How do you grip a protein surface dominated by arginine? Its charged tip invites salt bridges, but must compete with water for partners, while its long hydrocarbon stem offers something to pack against. This site on sarcosine oxidase subunit gamma, from Rhodobacterales, spreads several arginines over strands and loops, and our binder is a helical, 72-residue miniprotein.

Target: MRDDSRKWDAPPDDSQPLTGMGMTVARVWPTRQLLISAPDVLARMPGAGWPDVVTGAPYTLCLRRDRVLEVDGPAREEGWDGVQAVTDVSDAYAVFRIEGPQALALCRRGTEVSLARPSRSVARQMFGLSAFLYPWENEERFCLHVPRAHAQALWQMLAAHMGQMQRSA

Starting binder: SSLREFFIEFYEEEGFDEEFARELFEEFEEELDAFDFEPGADVDDLSEADMEIFMQMIKDFLKYVKRLLENQ

Backbone model:
Amino acid sequence: MRDDSRKWDAPPDDSQPLTGMGMTVARVWPTRQLLISAPDVLARMPGAGWPDVVTGAPYTLCLRRDRVLEVDGPAREEGWDGVQAVTDVSDAYAVFRIEGPQALALCRRGTEVSLARPSRSVARQMFGLSAFLYPWENEERFCLHVPRAHAQALWQMLAAHMGQMQRSA
Amino acid sequence: SSLREFFIEFYEEEGFDEEFARELFEEFEEELDAFDFEPGADVDDLSEADMEIFMQMIKDFLKYVKRLLENQ
């Protein structure tokens, strides 16, 4: 049990990955996360949807018809520039990587909607939280972004589900 | 034609009967709603950008449906 005597809940311990059941869960720290909004943004920056495999850096994720997330891209001036609005959300989203042969099975525990069904957006409800989920580099590795305020809750839920999967094996 | 009618005709051209295409649309409609497309809107009123998005969604869903049927 975590020590609750502190004033504020600490973020997940990103120096200690969770390992077991053929998977590893670790917090990762993208160099930059930028929300880019415009009516025509998908025409210029199509962005990956589910389950497009994202490779390399930088990459772009489709969130909505008028909004994408650019990950590990160049610095951009925040605000409206006449074409698009840019918001630096690097510190607003915590990012987790779930990797290994059982990674998809862990992700499936977080949603009632089949992960076989495609979506133009990577945004979905995962583990009761608003999240972005997508495969990264290959089909056994996934990134999961959540609002930073929910990072501790997500970490605890992932650990609990991994424990349940171990006991059911 | 509406987005619904367009979808059904597209799937009929791919070889699905109308009743099955209508059942498929019920599932696809969840994706349309999540992405703020109106099923009853006229396809001809979509912007060029929105039409490209809609067509990609239709084609991606078709691949998914074909995979499901091949695994039966």

At the outset, binder F35 nestles beside target R64, R65 and R120, while binder Y64 and several glutamates lie near target R117. Every structure and effect here comes from a model's assessment of the interface, not from measurement. Each variant mutates the binder in the working design, the best so far.

## Y64W

Would Y64W bind better or worse than the starting design? The tyrosine, on the third helix, rests against target A116, R117 and P118.

Prediction: worse. The model finds no convincing placement for the binder. Tryptophan's larger ring may not fit this loop.

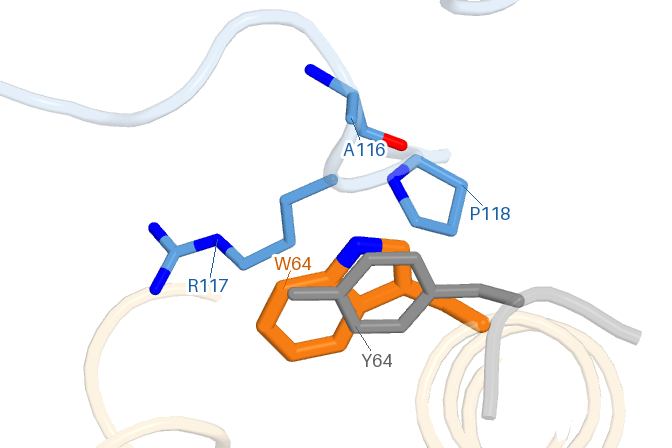
Y64W beside target A116, R117 and P118, with the old side chain gray, the new one orange and target residues blue. Here and below, any dashes link polar atoms that lie close in one sampled model; the text counts only contacts that most of the models share.

## D36G

Does D36G cost us binding? This loop aspartate makes a backbone hydrogen bond to target R65.

Prediction: no, it gains binding. That bond stays. Binder F35 adds a backbone-to-backbone bond with target R65 and packing against L63, and binder A34 gains a backbone bond to target R64, though binder E30 loses its salt bridge to target R117. Glycine's flexibility probably lets the loop settle closer. D36G joins the working design.

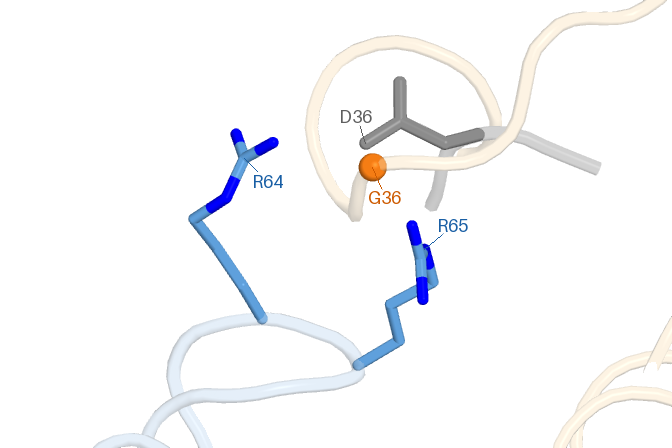
D36G with target R64 and R65.

## Y64H

Is binding diminished in the Y64H variant? The tyrosine spans target A116, R117 and P118.

Prediction: yes, diminished. Histidine keeps R117 and P118 but misses A116, suggesting that its smaller, more polar ring covers too little.

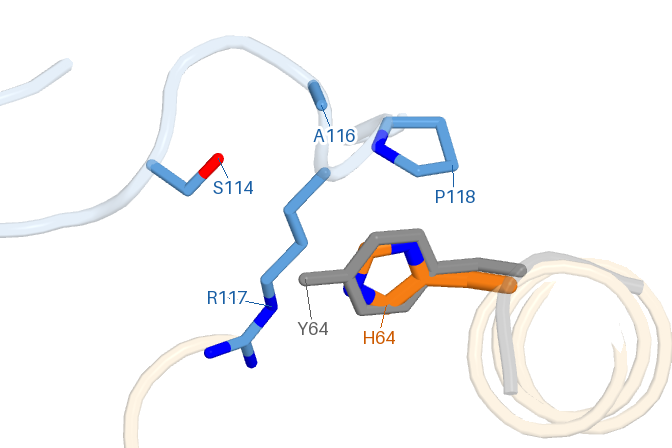
Y64H with target S114, A116, R117 and P118.

## E27F

Would E27F bind better or worse than the working design? This second-helix glutamate lies against target R117 and forms a salt bridge with it.

Prediction: about the same. A backbone hydrogen bond to R117 replaces those contacts, and binder E31 gains a bond to the backbone of target R120. These may offset the loss.

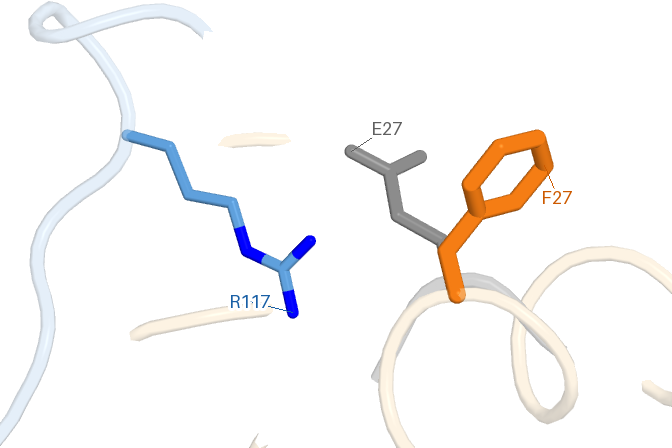
E27F with target R117.

## G36S

Does G36S cost us anything? The glycine hydrogen-bonds to target R65 through its backbone.

Prediction: yes, a great deal of binding. That bond survives and binder E30 regains its salt bridge, but the contacts binder A34 and F35 acquired with glycine vanish. Even a small side chain seems to obstruct the closer fit.

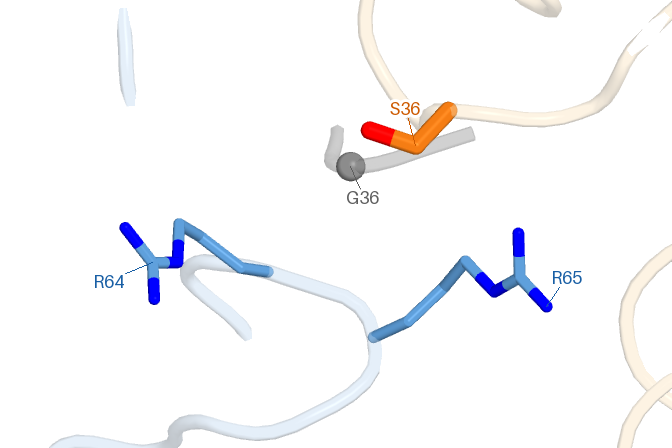
G36S with target R64 and R65.

## F61V

Is binding diminished by F61V? This third-helix phenylalanine only grazes target R117.

Prediction: no, it is undiminished. Valine also just brushes R117, and binder E27 stops packing there. The ring appears dispensable.

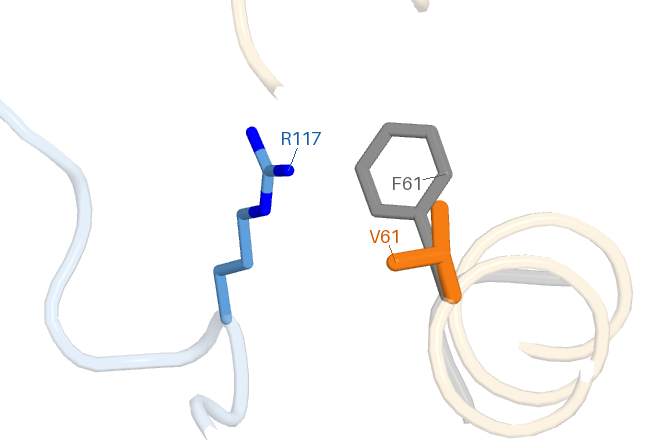
F61V with target R117.

## Y64Q

Would Y64Q bind better or worse? It replaces the ring lying on target A116, R117 and P118.

Prediction: far worse, with no reliable pose. Flexible, polar glutamine probably cannot supply the flat surface that suits proline and an arginine stem.

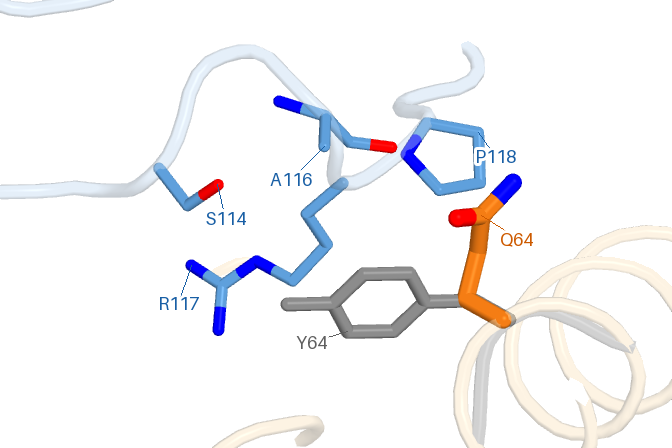
Y64Q laid onto the working design's pose, with target S114, A116, R117 and P118.

## E27H

Does E27H cost us binding? The glutamate offers packing and an opposite charge to target R117.

Prediction: no, binding holds. Like phenylalanine, histidine leaves a backbone hydrogen bond to R117, so the charge here seems optional.

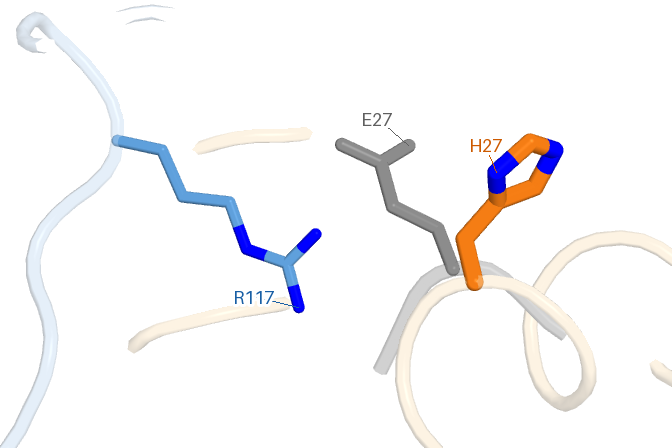
E27H with target R117.

## Y64A

Is binding diminished when Y64A trims the side chain covering target A116, R117 and P118?

Prediction: yes, sharply. The binder no longer docks convincingly. With larger, smaller and more polar replacements all losing ground, tyrosine's particular shape appears to matter.

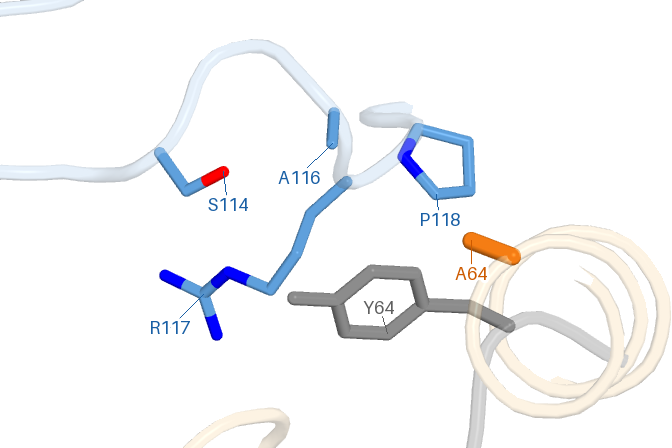
Y64A with target S114, A116, R117 and P118.

## F37K

Would F37K bind better or worse? This loop phenylalanine leans on target R65.

Prediction: far worse. No trustworthy complex emerges. Lysine removes the ring and brings positive charge near an arginine, and either could be responsible.

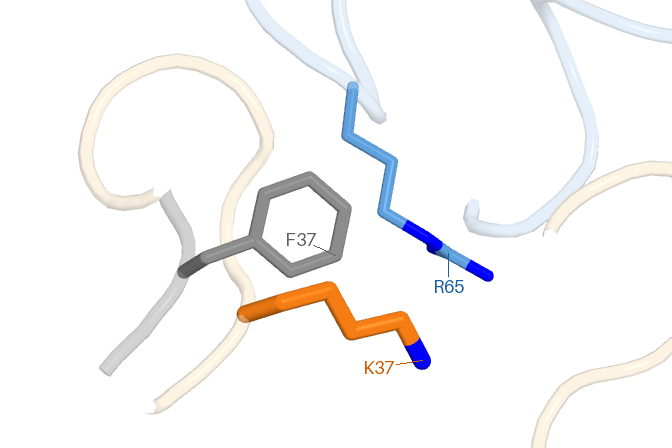
F37K with target R65.

## E27Y

Does E27Y cost us anything, given the glutamate's salt bridge and packing with target R117?

Prediction: no cost. The backbone hydrogen bond to R117 appears again. Different rings give the same result, suggesting a tolerant position.

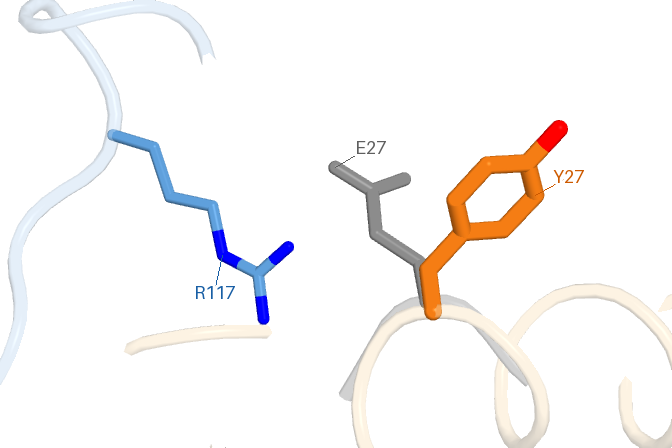
E27Y with target R117.

## A34Y

Is binding diminished in A34Y? This second-helix alanine makes a backbone hydrogen bond to target R64.

Prediction: no, it is about the same. The bond persists, as it needs no particular side chain. Binder R67 also bonds to the backbone of target A116, without evident benefit. The working design still carries only D36G.

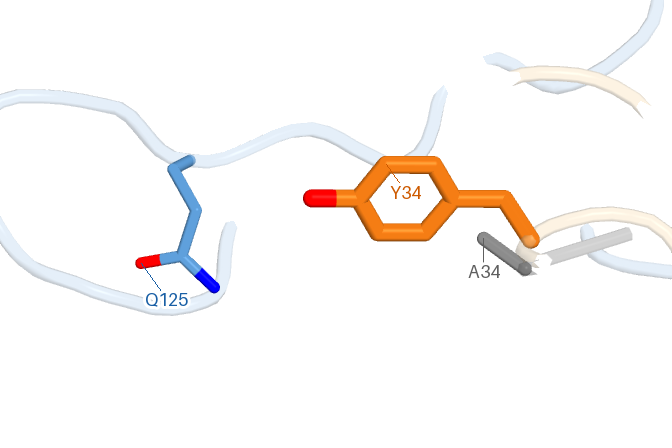
A34Y with target Q125.

## G36I

Would G36I bind better or worse? Glycine's contact here is its backbone bond to target R65.

Prediction: far worse, and the binder's position becomes uncertain. Branched isoleucine restricts the backbone, probably ruling out the loop shape that glycine allows.

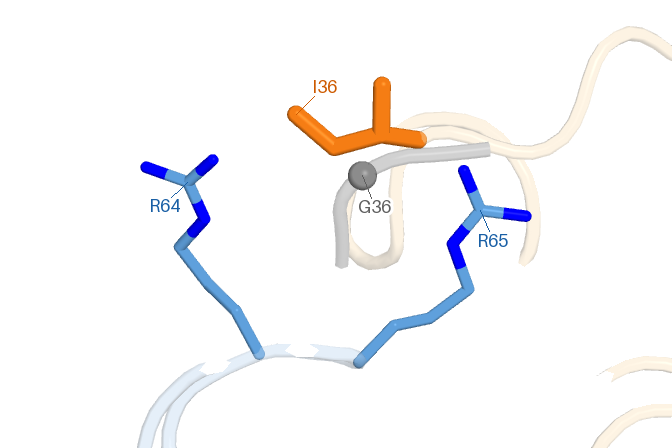
G36I with target R64 and R65.

## G36E

Does G36E cost us binding? It puts an acid where glycine's backbone bonds to target R65.

Prediction: yes, binding is lost. Glutamate only skims target R64 and R65, and the glycine-dependent contacts of binder A34 and F35 disappear. Binder E30 recovers its salt bridge and binder D60 meets target P118, but loop shape seems to count for more.

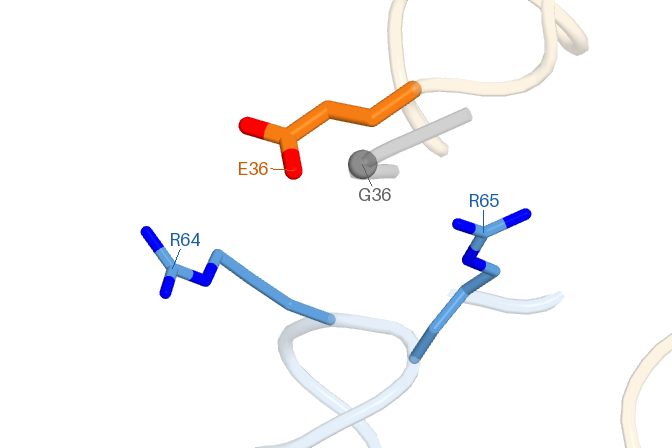
G36E with target R64 and R65.

## E31R

Is binding diminished by E31R? In the working design, this second-helix glutamate forms a salt bridge with target R117 and lies against S119.

Prediction: yes, severely. The model cannot settle on a pose. Reversing the charge likely turns attraction into repulsion, and the added bulk may also hurt.

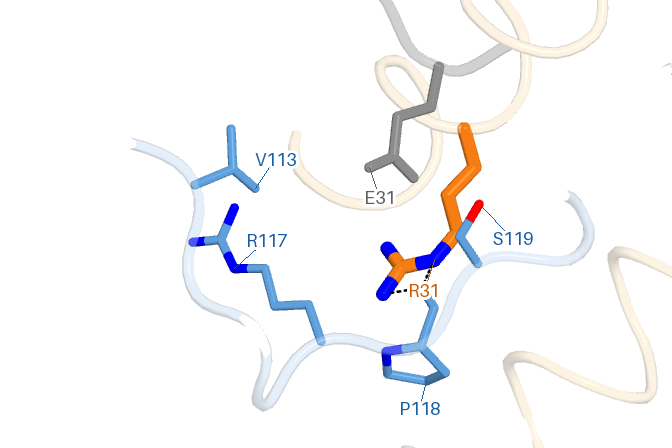
E31R with target V113, R117, P118 and S119.

## F61L

Would F61L bind better or worse? The phenylalanine has only glancing contact with target R117.

Prediction: better. Leucine lightly touches target R117 and P118, while binder E27 stops packing on R117. These contacts do little to explain the gain, though leucine may suit the helix better than valine or phenylalanine. F61L joins D36G in the working design.

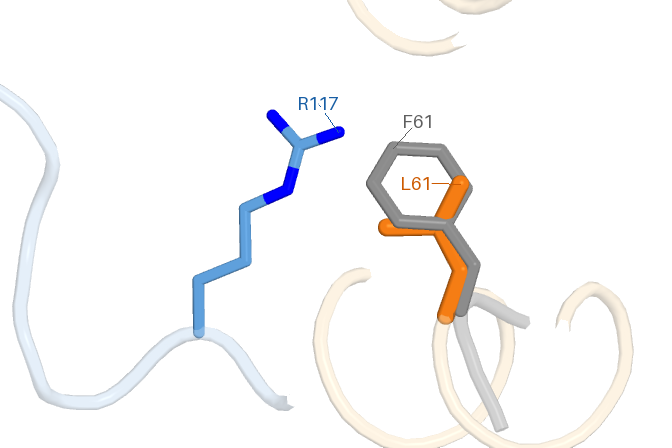
F61L with target R117.

## F35M

Does F35M cost us binding? This second-helix ring packs against target L42, C62, L63, R64, R65, R120 and S121, and its backbone bonds to that of R65.

Prediction: no, it gains binding. Methionine gives up L42 and L63 but keeps the rest. Binder E31 trades its salt bridge for packing on target S119 and a bond to the R120 backbone. Binder E27 gains a backbone bond to target R117, while binder A34 loses its bond to target R64. A flexible side chain may let the helix seat more comfortably. F35M is kept.

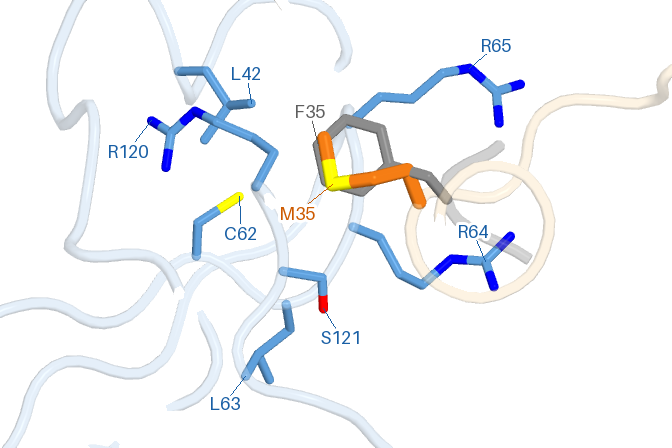
F35M with target L42, C62, L63, R64, R65, R120 and S121.

## What this target wants

The best design combines D36G, F61L and F35M, and is predicted to bind far better than the start, with a confidently modelled interface.

Final binder: SSLREFFIEFYEEEGFDEEFARELFEEFEEELDAMGFEPGADVDDLSEADMEIFMQMIKDLLKYVKRLLENQ

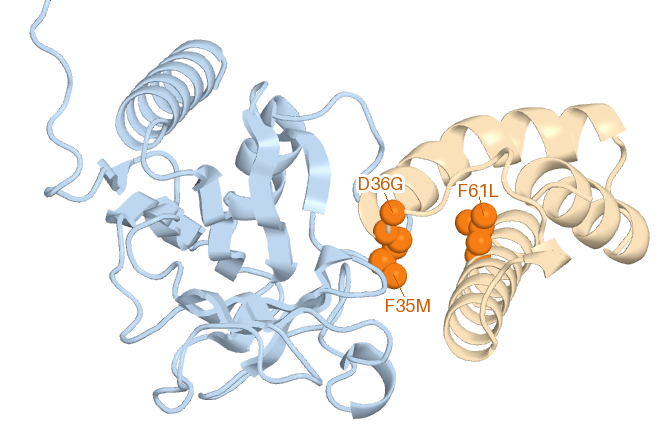
The final complex, with the target pale blue, the binder pale orange and the changed side chains as orange spheres.

Around target R64 and R65, the predictions favor flexible, hydrophobic methionine at binder position 35, glycine at 36 and phenylalanine over lysine at 37. Binder D50 pairs with target R65, and binder I53 and M57 add packing, though these positions go untested.

At the target loop from A116 to P118, they favor tyrosine at binder position 64 and leucine at 61, which packs against R117 in the final model. Glutamate is preferred to arginine at binder position 31, while 27 and 34 accept aromatic rings without predicted gain.

The changes to avoid, on these predictions, are a side chain at binder position 36, replacing binder Y64, and positive charge at 31 or 37. For all its arginines, this site seems to reward close packing and backbone hydrogen bonds more than extra salt bridges.